# Minibinder design review: the VapC ribonuclease interface

## The starting design

The starting design is a 93-residue helical minibinder, modelled against the ribonuclease VapC from an Eisenbacteria bacterium.

Target sequence: MVAVDLSLLAYAVNRFAPEHPRAAGVLEDLANGGHPWALPWPALHEFLDLVTHPHAVARPLEPGDAWGFLERLIASPSAHPLGPTDRHGAVLAETLASPDAAGPGLATAVVLREHGVRELLSADRGMARFAFLTVRDPLREPWSPAAPPARRYRVLSPRPPRR

Starting binder sequence: MRRRRSSSFFSENFDPDSALQQDLFQLFVQNGSHDLEETVEKILEIFKRNGLDLSDEEALKVLESIFKFYEDRRGSDYAKKLFKAFLKAYREQ

Structure prediction before any mutation:
């Protein structure tokens, strides 16, 4: 199971970013594919905070529009929203034992750790500080899911969009 | 029969409007990876790339937006250290 974070979500909603076509393509492939993938709730909240932030952008998204984007991703049959478990505090304490663990992305990393999710697609180099994650930047190098068995995939979910 | 803005989920409402706003977006998306000195260098580069098109008032507003963002994300102590480091580096060019 691979996860995504704030960085891919943010680039996917900014069509004027050079990174947008790849970020949107990766999310569309995950959402329309049959492989399970993770949406960590802390990353969803970071996304909402960034794209609605009155000081980060000239024209923040309306909160309902920002949530509507996430809601469509969550509606994908292969998407797995992941939240804190009863072990969150213990995993947080363990993670904070490492130097430089504190800061942005910590909550995302802890949620992924407690769920045993090790692969993260992220354009944020700061996520590499978490040794229990394998961080890949699909915006620098082409990425695809591991080759599946030769079987047909469930096609569909968000059908209508850009085309 | 409703019209949906399916393409709007990936573009239109999050429009940076300018090269400056695009540079700020890049800075803010990658806020977890920067140490203090690297962050100062990136801010200086943004002003170097865009500063010829900004009045002094516009430049101050942009700077305020940057430091408010880092205050909200990393706290007041970090924002004060960042501001002091930025001023020192700016004077030294």
């Amino acid at each position: 199971m691979v996860a995504v974070d704030l960085s891919l979500l943010a680039y996917a909603v900014n069509r004027f970013a050079p990174e947008h076509p790849r970020a949107a393509g990766v999310l569309e492939d995950l959402a329309n594919g049959g492989h399970p993938w993770a949406l960590p709730w802390p990353a969803l909240h970071e996304f909402l905070d960034l794209v609605t932030h009155p000081h980060a952008v000239a024209r923040p998204l309306e909160p309902g529009d920002a949530w509507g984007f996430l809601e469509r991703l969550i509606a994908s049959p292969s998407a797995h929203p992941l939240g804190p478990t009863d072990r969150h505090g213990a995993v947080l304490a363990e993670t904070l034992a490492s130097p430089d663990a504190a800061g942005p992305g910590l909550a995302t990393a802890v949620v992924l750790r407690e769920h045993g999710v090790r692969e993260l697609l992220s354009a944020d180099r700061g996520m590499a500080r978490f040794a229990f994650l394998t961080v890949r930047d699909p915006l620098r190098e082409p990425w695809s899911p591991a080759a599946p068995p030769a079987r047909r995939y469930r096609v569909l979910s968000p059908r209508p969009p850009r085309r | 029969m409703r019209r949906r803005r399916s393409s709007s989920f990936f573009s239109e409402n999050f429009d940076p409007d300018s090269a400056l706003q695009q540079d700020l977006f890049q800075l803010f998306v990658q806020n977890g990876s920067h140490d203090l000195e690297e962050t100062v260098e990136k801010i200086l580069e943004i002003f170097k790339r865009n500063g010829l098109d900004l009045s002094d008032e516009e430049a101050l507003k942009v700077l305020e937006s940057i430091f408010k963002f880092y205050e909200d994300r990393r706290g007041s102590d970090y924002a004060k250290k960042l501001f002091k480091a930025f001023l020192k580096a700016y004077r030294e060019q």

All structures and binding outcomes here are computed, and none has been tested by experiment.

Binder helix 2 runs across the middle of the site. Its F25 lies against target A10, Y11 and N14, its F28 against target A56, and its V29 against target S7 and Y11. Binder helix 4 sits alongside, with F69 on target L50, H53 and A56 and D72 hydrogen-bonded to target H53. Helix 1 reaches toward target L61, and the following loop pairs binder D17 with target R59. Every swap below is in the binder.

## Helices 1 and 2

The first candidate, N13K/F14V, leaves predicted binding about unchanged, so the start remains the best design so far. Binder N13 rests on target L61, and F14 covers a patch including target V13, V51 and V57. Neither replacement holds a contact, and the pose shifts. Losing so much at no clear cost suggests that helix 1 contributes little.

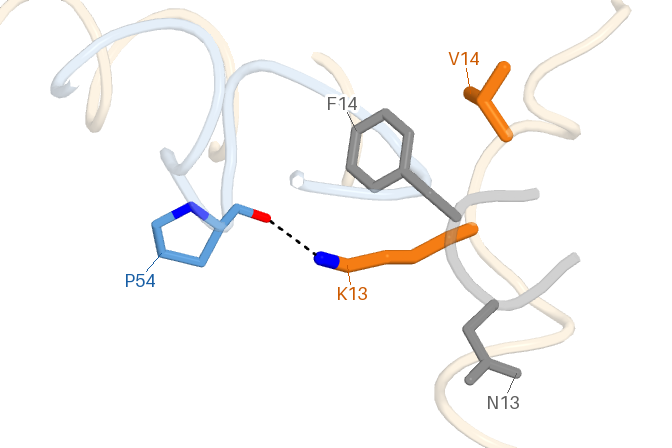
N13K/F14V near target P54, with the old binder overlaid on the new pose; old side chains are gray, new ones orange and target residues blue. In every panel, a dashed line is a polar contact in that particular model; a bond that most other predictions lack is treated as absent in the text.

Q21D/F25A has far lower predicted affinity than the best design so far and is dropped. Binder Q21 originally meets target A58, while F25 covers target A10, Y11 and N14. The candidate cannot be placed reliably. Removing a central aromatic ring is a plausible cause, although the added charge may contribute.

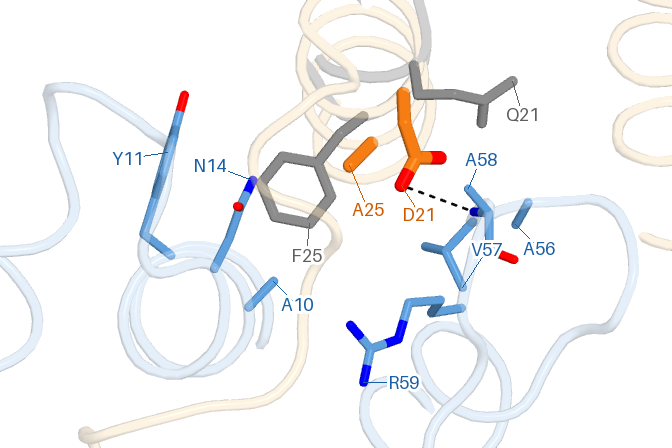
Q21D/F25A with target A10, Y11, N14 and A56 to R59.

The binding outlook for F10G/S11D is likely neutral, and it is not kept. The binder gives up contacts with target F69 and R15 as the pose shifts. Again, helix 1 appears to tolerate substantial change.

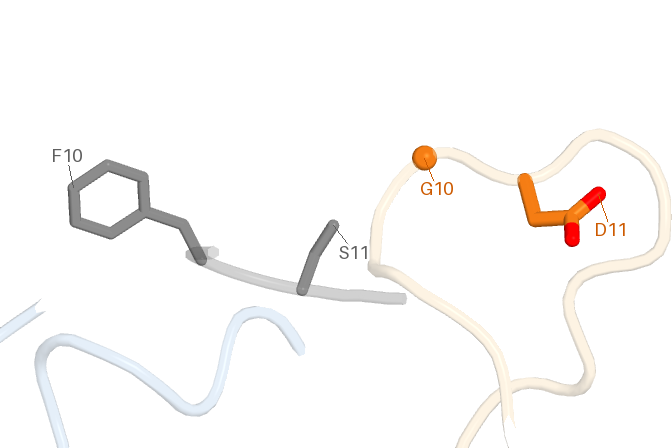
F10G/S11D, with the old binder overlaid on the new pose and no target residue close enough to draw.

With Q22W/S65I, the modelled strength of binding shrinks, and the pair is set aside. Binder Q22 originally hydrogen-bonds to the backbone of target F16 and touches target A17, while S65 grazes target H55. No dependable pose emerges. Both replacements are bulkier, so crowding at either site is possible.

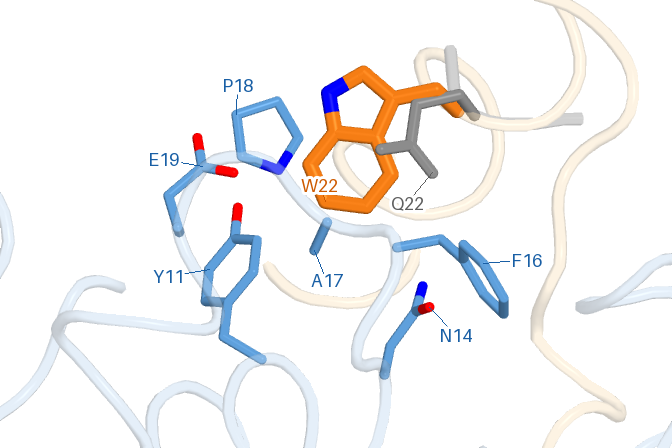
Q22W beside target Y11, N14 and F16 to E19.

F25M/K68Y is predicted to reduce affinity and is also dropped. It alters the binder's ring over target Y11 and the lysine against target H55, and leaves the pose uncertain. Methionine is hydrophobic but lacks a flat face. Together with the alanine candidate, this suggests that position 25 prefers its ring, though neither isolates the swap.

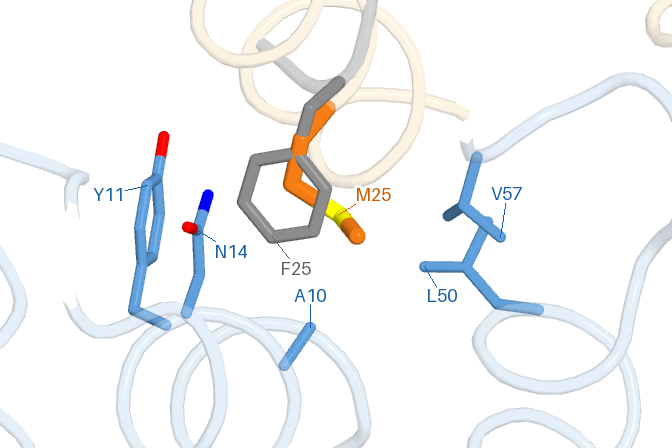
F25M with target A10, Y11, N14, L50 and V57.

N13F/Q22L leaves the predicted binding much as it was, and the start stands. Binder F13 reaches target V13 as well as L61, while L22 trades a hydrogen bond for nonpolar contact with target F16 and A17. The glutamine at 22 therefore seems replaceable, at least by a side chain of similar size.

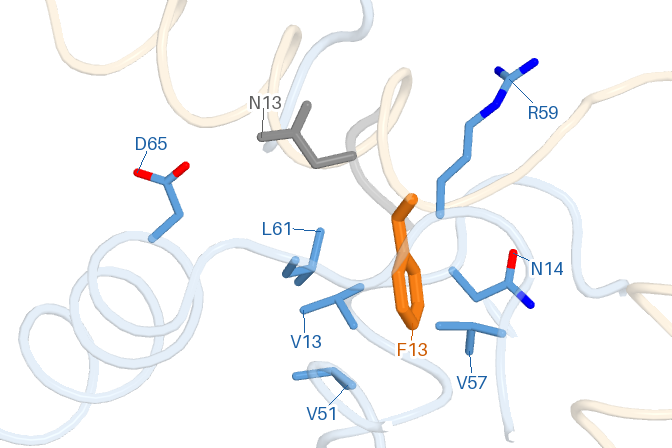
N13F among target V13, N14, V51, V57, R59, L61 and D65.

## The flanking loops

S6T/S33P has similar predicted affinity and is not carried forward. Binder T6 just brushes target E28, and P33 loses the serine's faint contact with target D124 and G126. These marginal contacts fit the flat result.

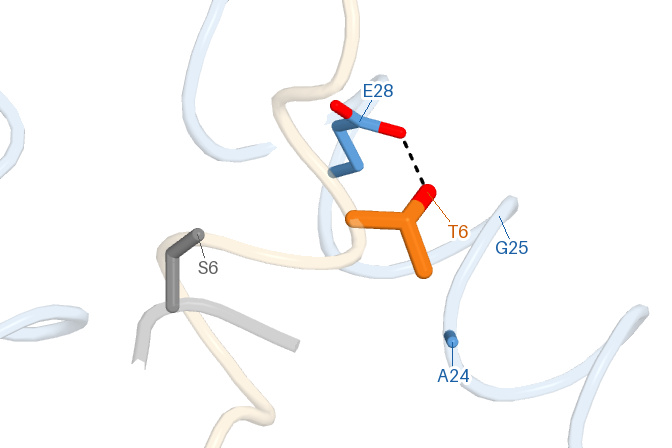
S6T near target A24, G25 and E28, with the old binder overlaid on the new pose.

For Q30G/H34N, the outlook is again likely neutral, so neither swap stays. Binder position 30 loses its hydrogen bond to the backbone of target A123, while N34 gains bonds to the backbone of target D100 and A102. The changes may offset one another in the shifted pose.

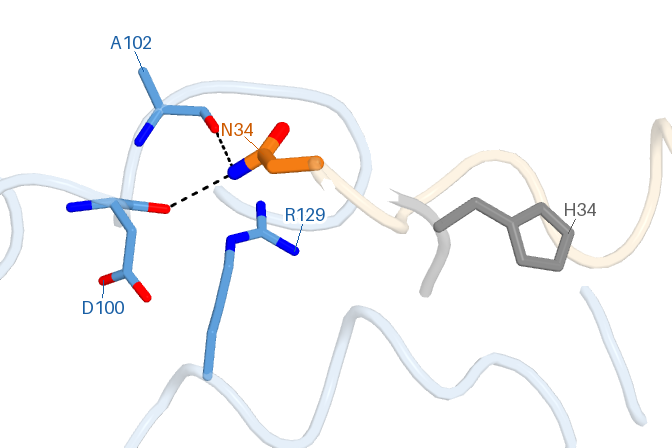
H34N with target D100, A102 and R129, the old binder overlaid on the new pose.

## The far end of helix 2

Predicted binding weakens with E12K/F28K, which is discarded. Binder E12 has no lasting target contact, whereas F28 rests on target A56. The candidate has no well-defined pose. Putting a charge on this largely nonpolar patch is the likelier problem.

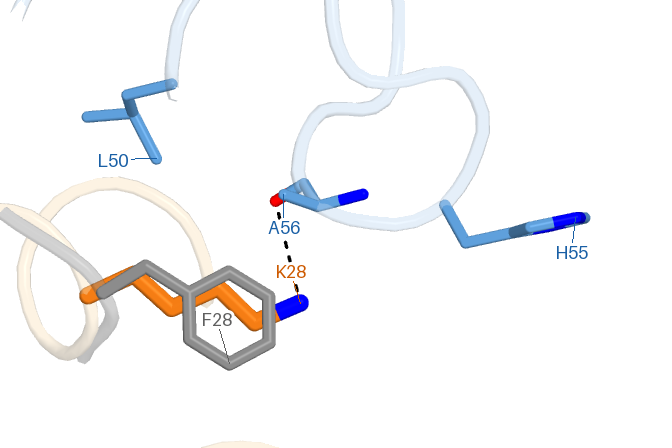
F28K beside target L50, H55 and A56.

E12R/F28Q is likewise classed as lowering predicted affinity and is dropped. Its pose is also uncertain, even though glutamine is uncharged. Loss of the hydrophobic ring would explain both results, but both candidates also reverse the charge at binder position 12.

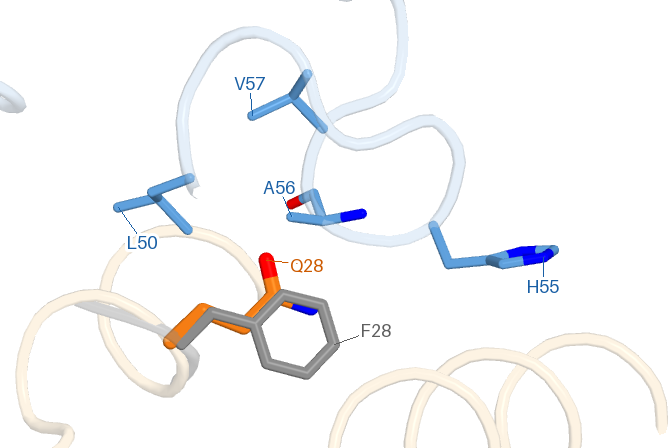
F28Q beside target L50, H55, A56 and V57.

Q26N/E37D improves predicted binding and becomes the best design so far. The shorter binder N26 keeps its hydrogen bond and contact with target Y11 but loses the bond to target E19. Position 37 stays clear of the target. The pose shifts, adding a backbone hydrogen bond between binder N13 and target R59 while losing others. The local contacts do not explain the gain.

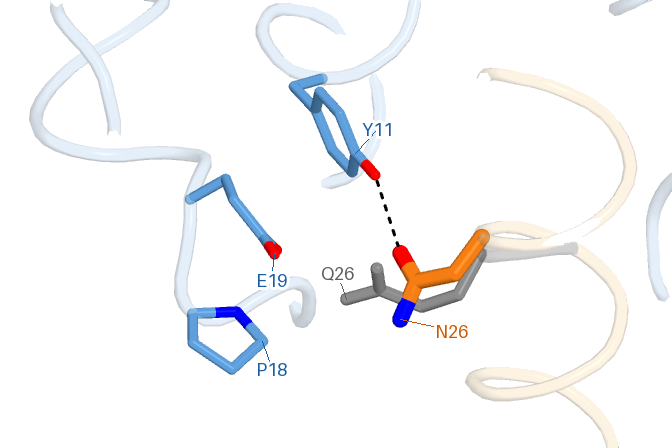
Q26N with target Y11, P18 and E19.

## The loops around helix 2 and the face of helix 4

G32S/R73M, built on that design, has higher predicted affinity and takes its place. Binder G32 offers only a backbone hydrogen bond to target D124. Serine keeps it, adds side-chain bonds to target D124 and the M127 backbone, and nestles against target G126 and M127. Binder M73 loses the arginine's bond to the target D49 backbone but touches both D49 and target H53. Binder Q30 also bonds to the backbone of target A123 and R125. A small hydroxyl seems well suited to this loop, though either swap may contribute.

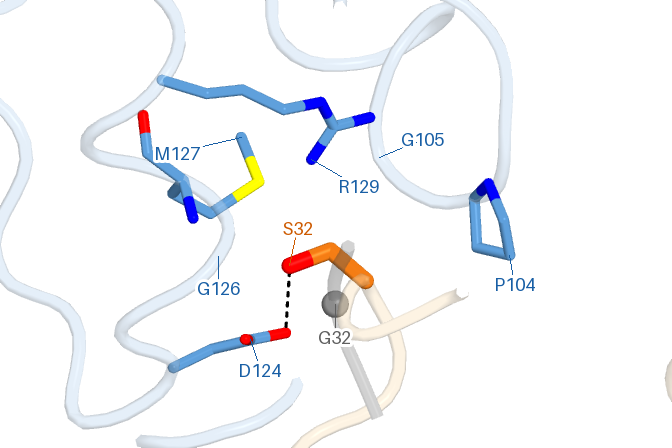
G32S with target P104, G105, D124, G126, M127 and R129.

The binding outlook for S32G/D37E is likely negative, so S32 and D37 stay. Glycine loses the serine's network and is left with a backbone bond to target R129. Binder position 37 touches nothing on the target in either form, which points to the serine as the important loss.

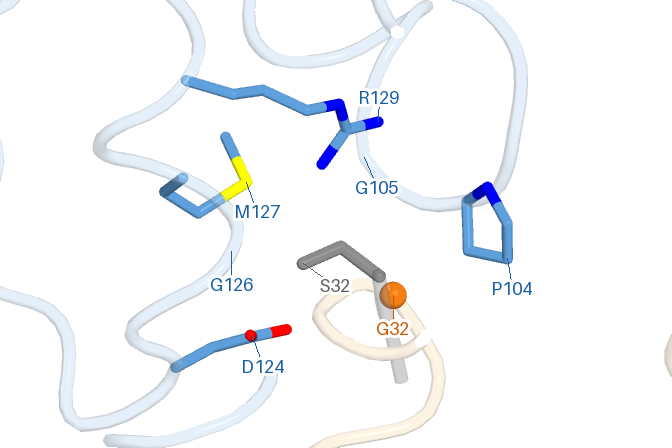
S32G with target P104, G105, D124, G126, M127 and R129.

With F14E/L24M, the computed strength of binding grows, making this the best design so far. By now neither binder F14 nor L24 holds a target contact, and their replacements only skim target F16 and H55, respectively. In the shifted pose, however, binder D17 gains a salt bridge to target R59, a hydrogen bond to target N14 and contact with target F16. The benefit may therefore be indirect.

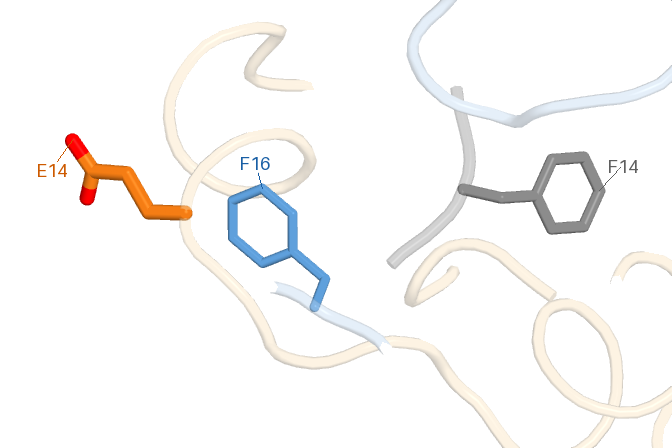
F14E near target F16, with the old binder overlaid on the new pose.

S33Q/S65W is predicted to reduce affinity sharply and is discarded. Binder Q33 makes only glancing contacts, and W65 gains a hydrogen bond to the backbone of target H55. Elsewhere, binder D17 loses its bond to target N14, and Q21 leaves target A58. Bulk at 65 may disturb the fit, which would also agree with the isoleucine candidate, but neither tests it alone.

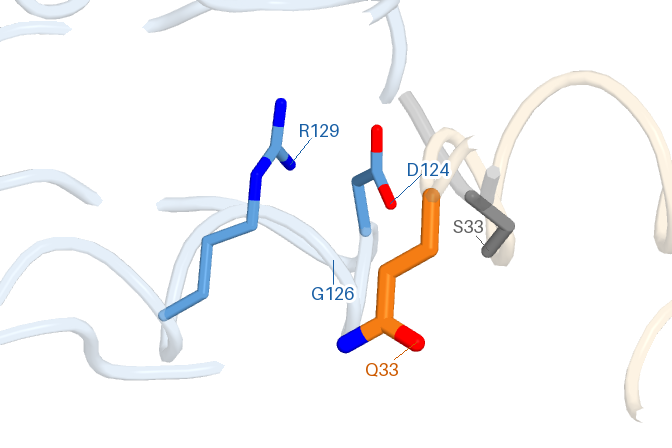
S33Q with target D124, G126 and R129.

F28E/S32K greatly weakens predicted binding and is not kept. Binder E28 loses target A56 and only brushes target L6 and L50. K32 forms a salt bridge with target D124 but forfeits the serine's hydrogen bonds, and binder Q30 loses its bonds to the same loop's backbone. The new charge pair apparently cannot make up for these losses.

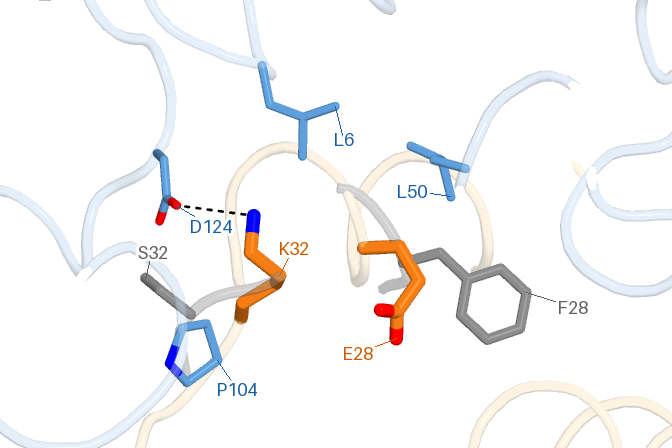
F28E/S32K with target L6, L50, P104 and D124, the old binder overlaid on the new pose.

D17S/D72G has far lower predicted affinity, and the best design so far stands. Binder S17 still touches target F16 but loses the salt bridge to target R59 and the hydrogen bonds to target N14 and F16. Binder G72 gives up target H53 entirely. Two separate polar anchors disappear together, so their shares of the loss are unknown.

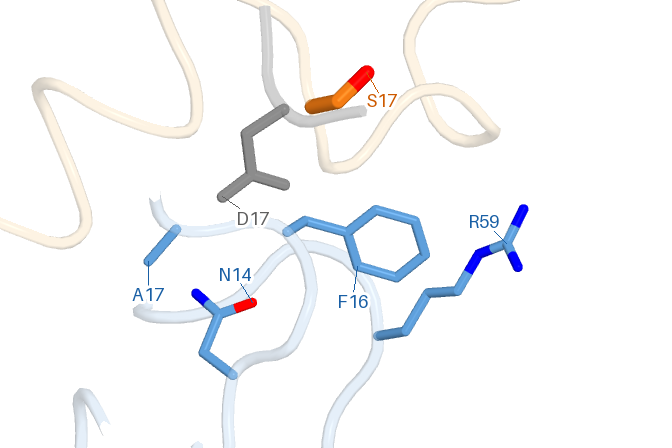
D17S with target N14, F16, A17 and R59.

## What the target favors

The best design overall carries F14E/L24M/Q26N/G32S/E37D/R73M. It is predicted to bind far better than the start, with a confidently modelled interface.

Final binder sequence: MRRRRSSSFFSENEDPDSALQQDMFNLFVQNSSHDLDETVEKILEIFKRNGLDLSDEEALKVLESIFKFYEDMRGSDYAKKLFKAFLKAYREQ

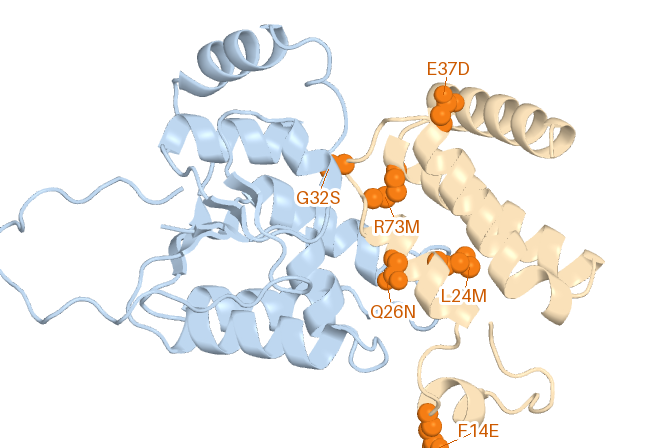
The final complex, with the target pale blue, the binder pale orange and side chains that differ from the start as orange spheres.

The predictions favor a hydrophobic center with closely fitted polar groups around it, although all the evidence comes from paired swaps. At the center, they favor keeping binder F25 over target A10, Y11, N14 and V57, and F28 on target A56. Binder V29 and F69 extend this surface but were never varied.

Around that center, the preferred side chains are short and polar. Binder D17 engages target N14 and R59, N26 bonds to target Y11, S32 fits the stretch from target D124 to R129, and D72 bonds to target H53. Helix 1 looks permissive, so adding contacts there seems less promising.

The predictions argue against replacing the ring at binder position 25, putting polar or charged residues at 28, using glycine or lysine at 32, and removing both anchoring aspartates. Bulky residues at 65 also deserve caution. A new hydrogen bond or salt bridge is not expected to help if it costs the binder its existing fit.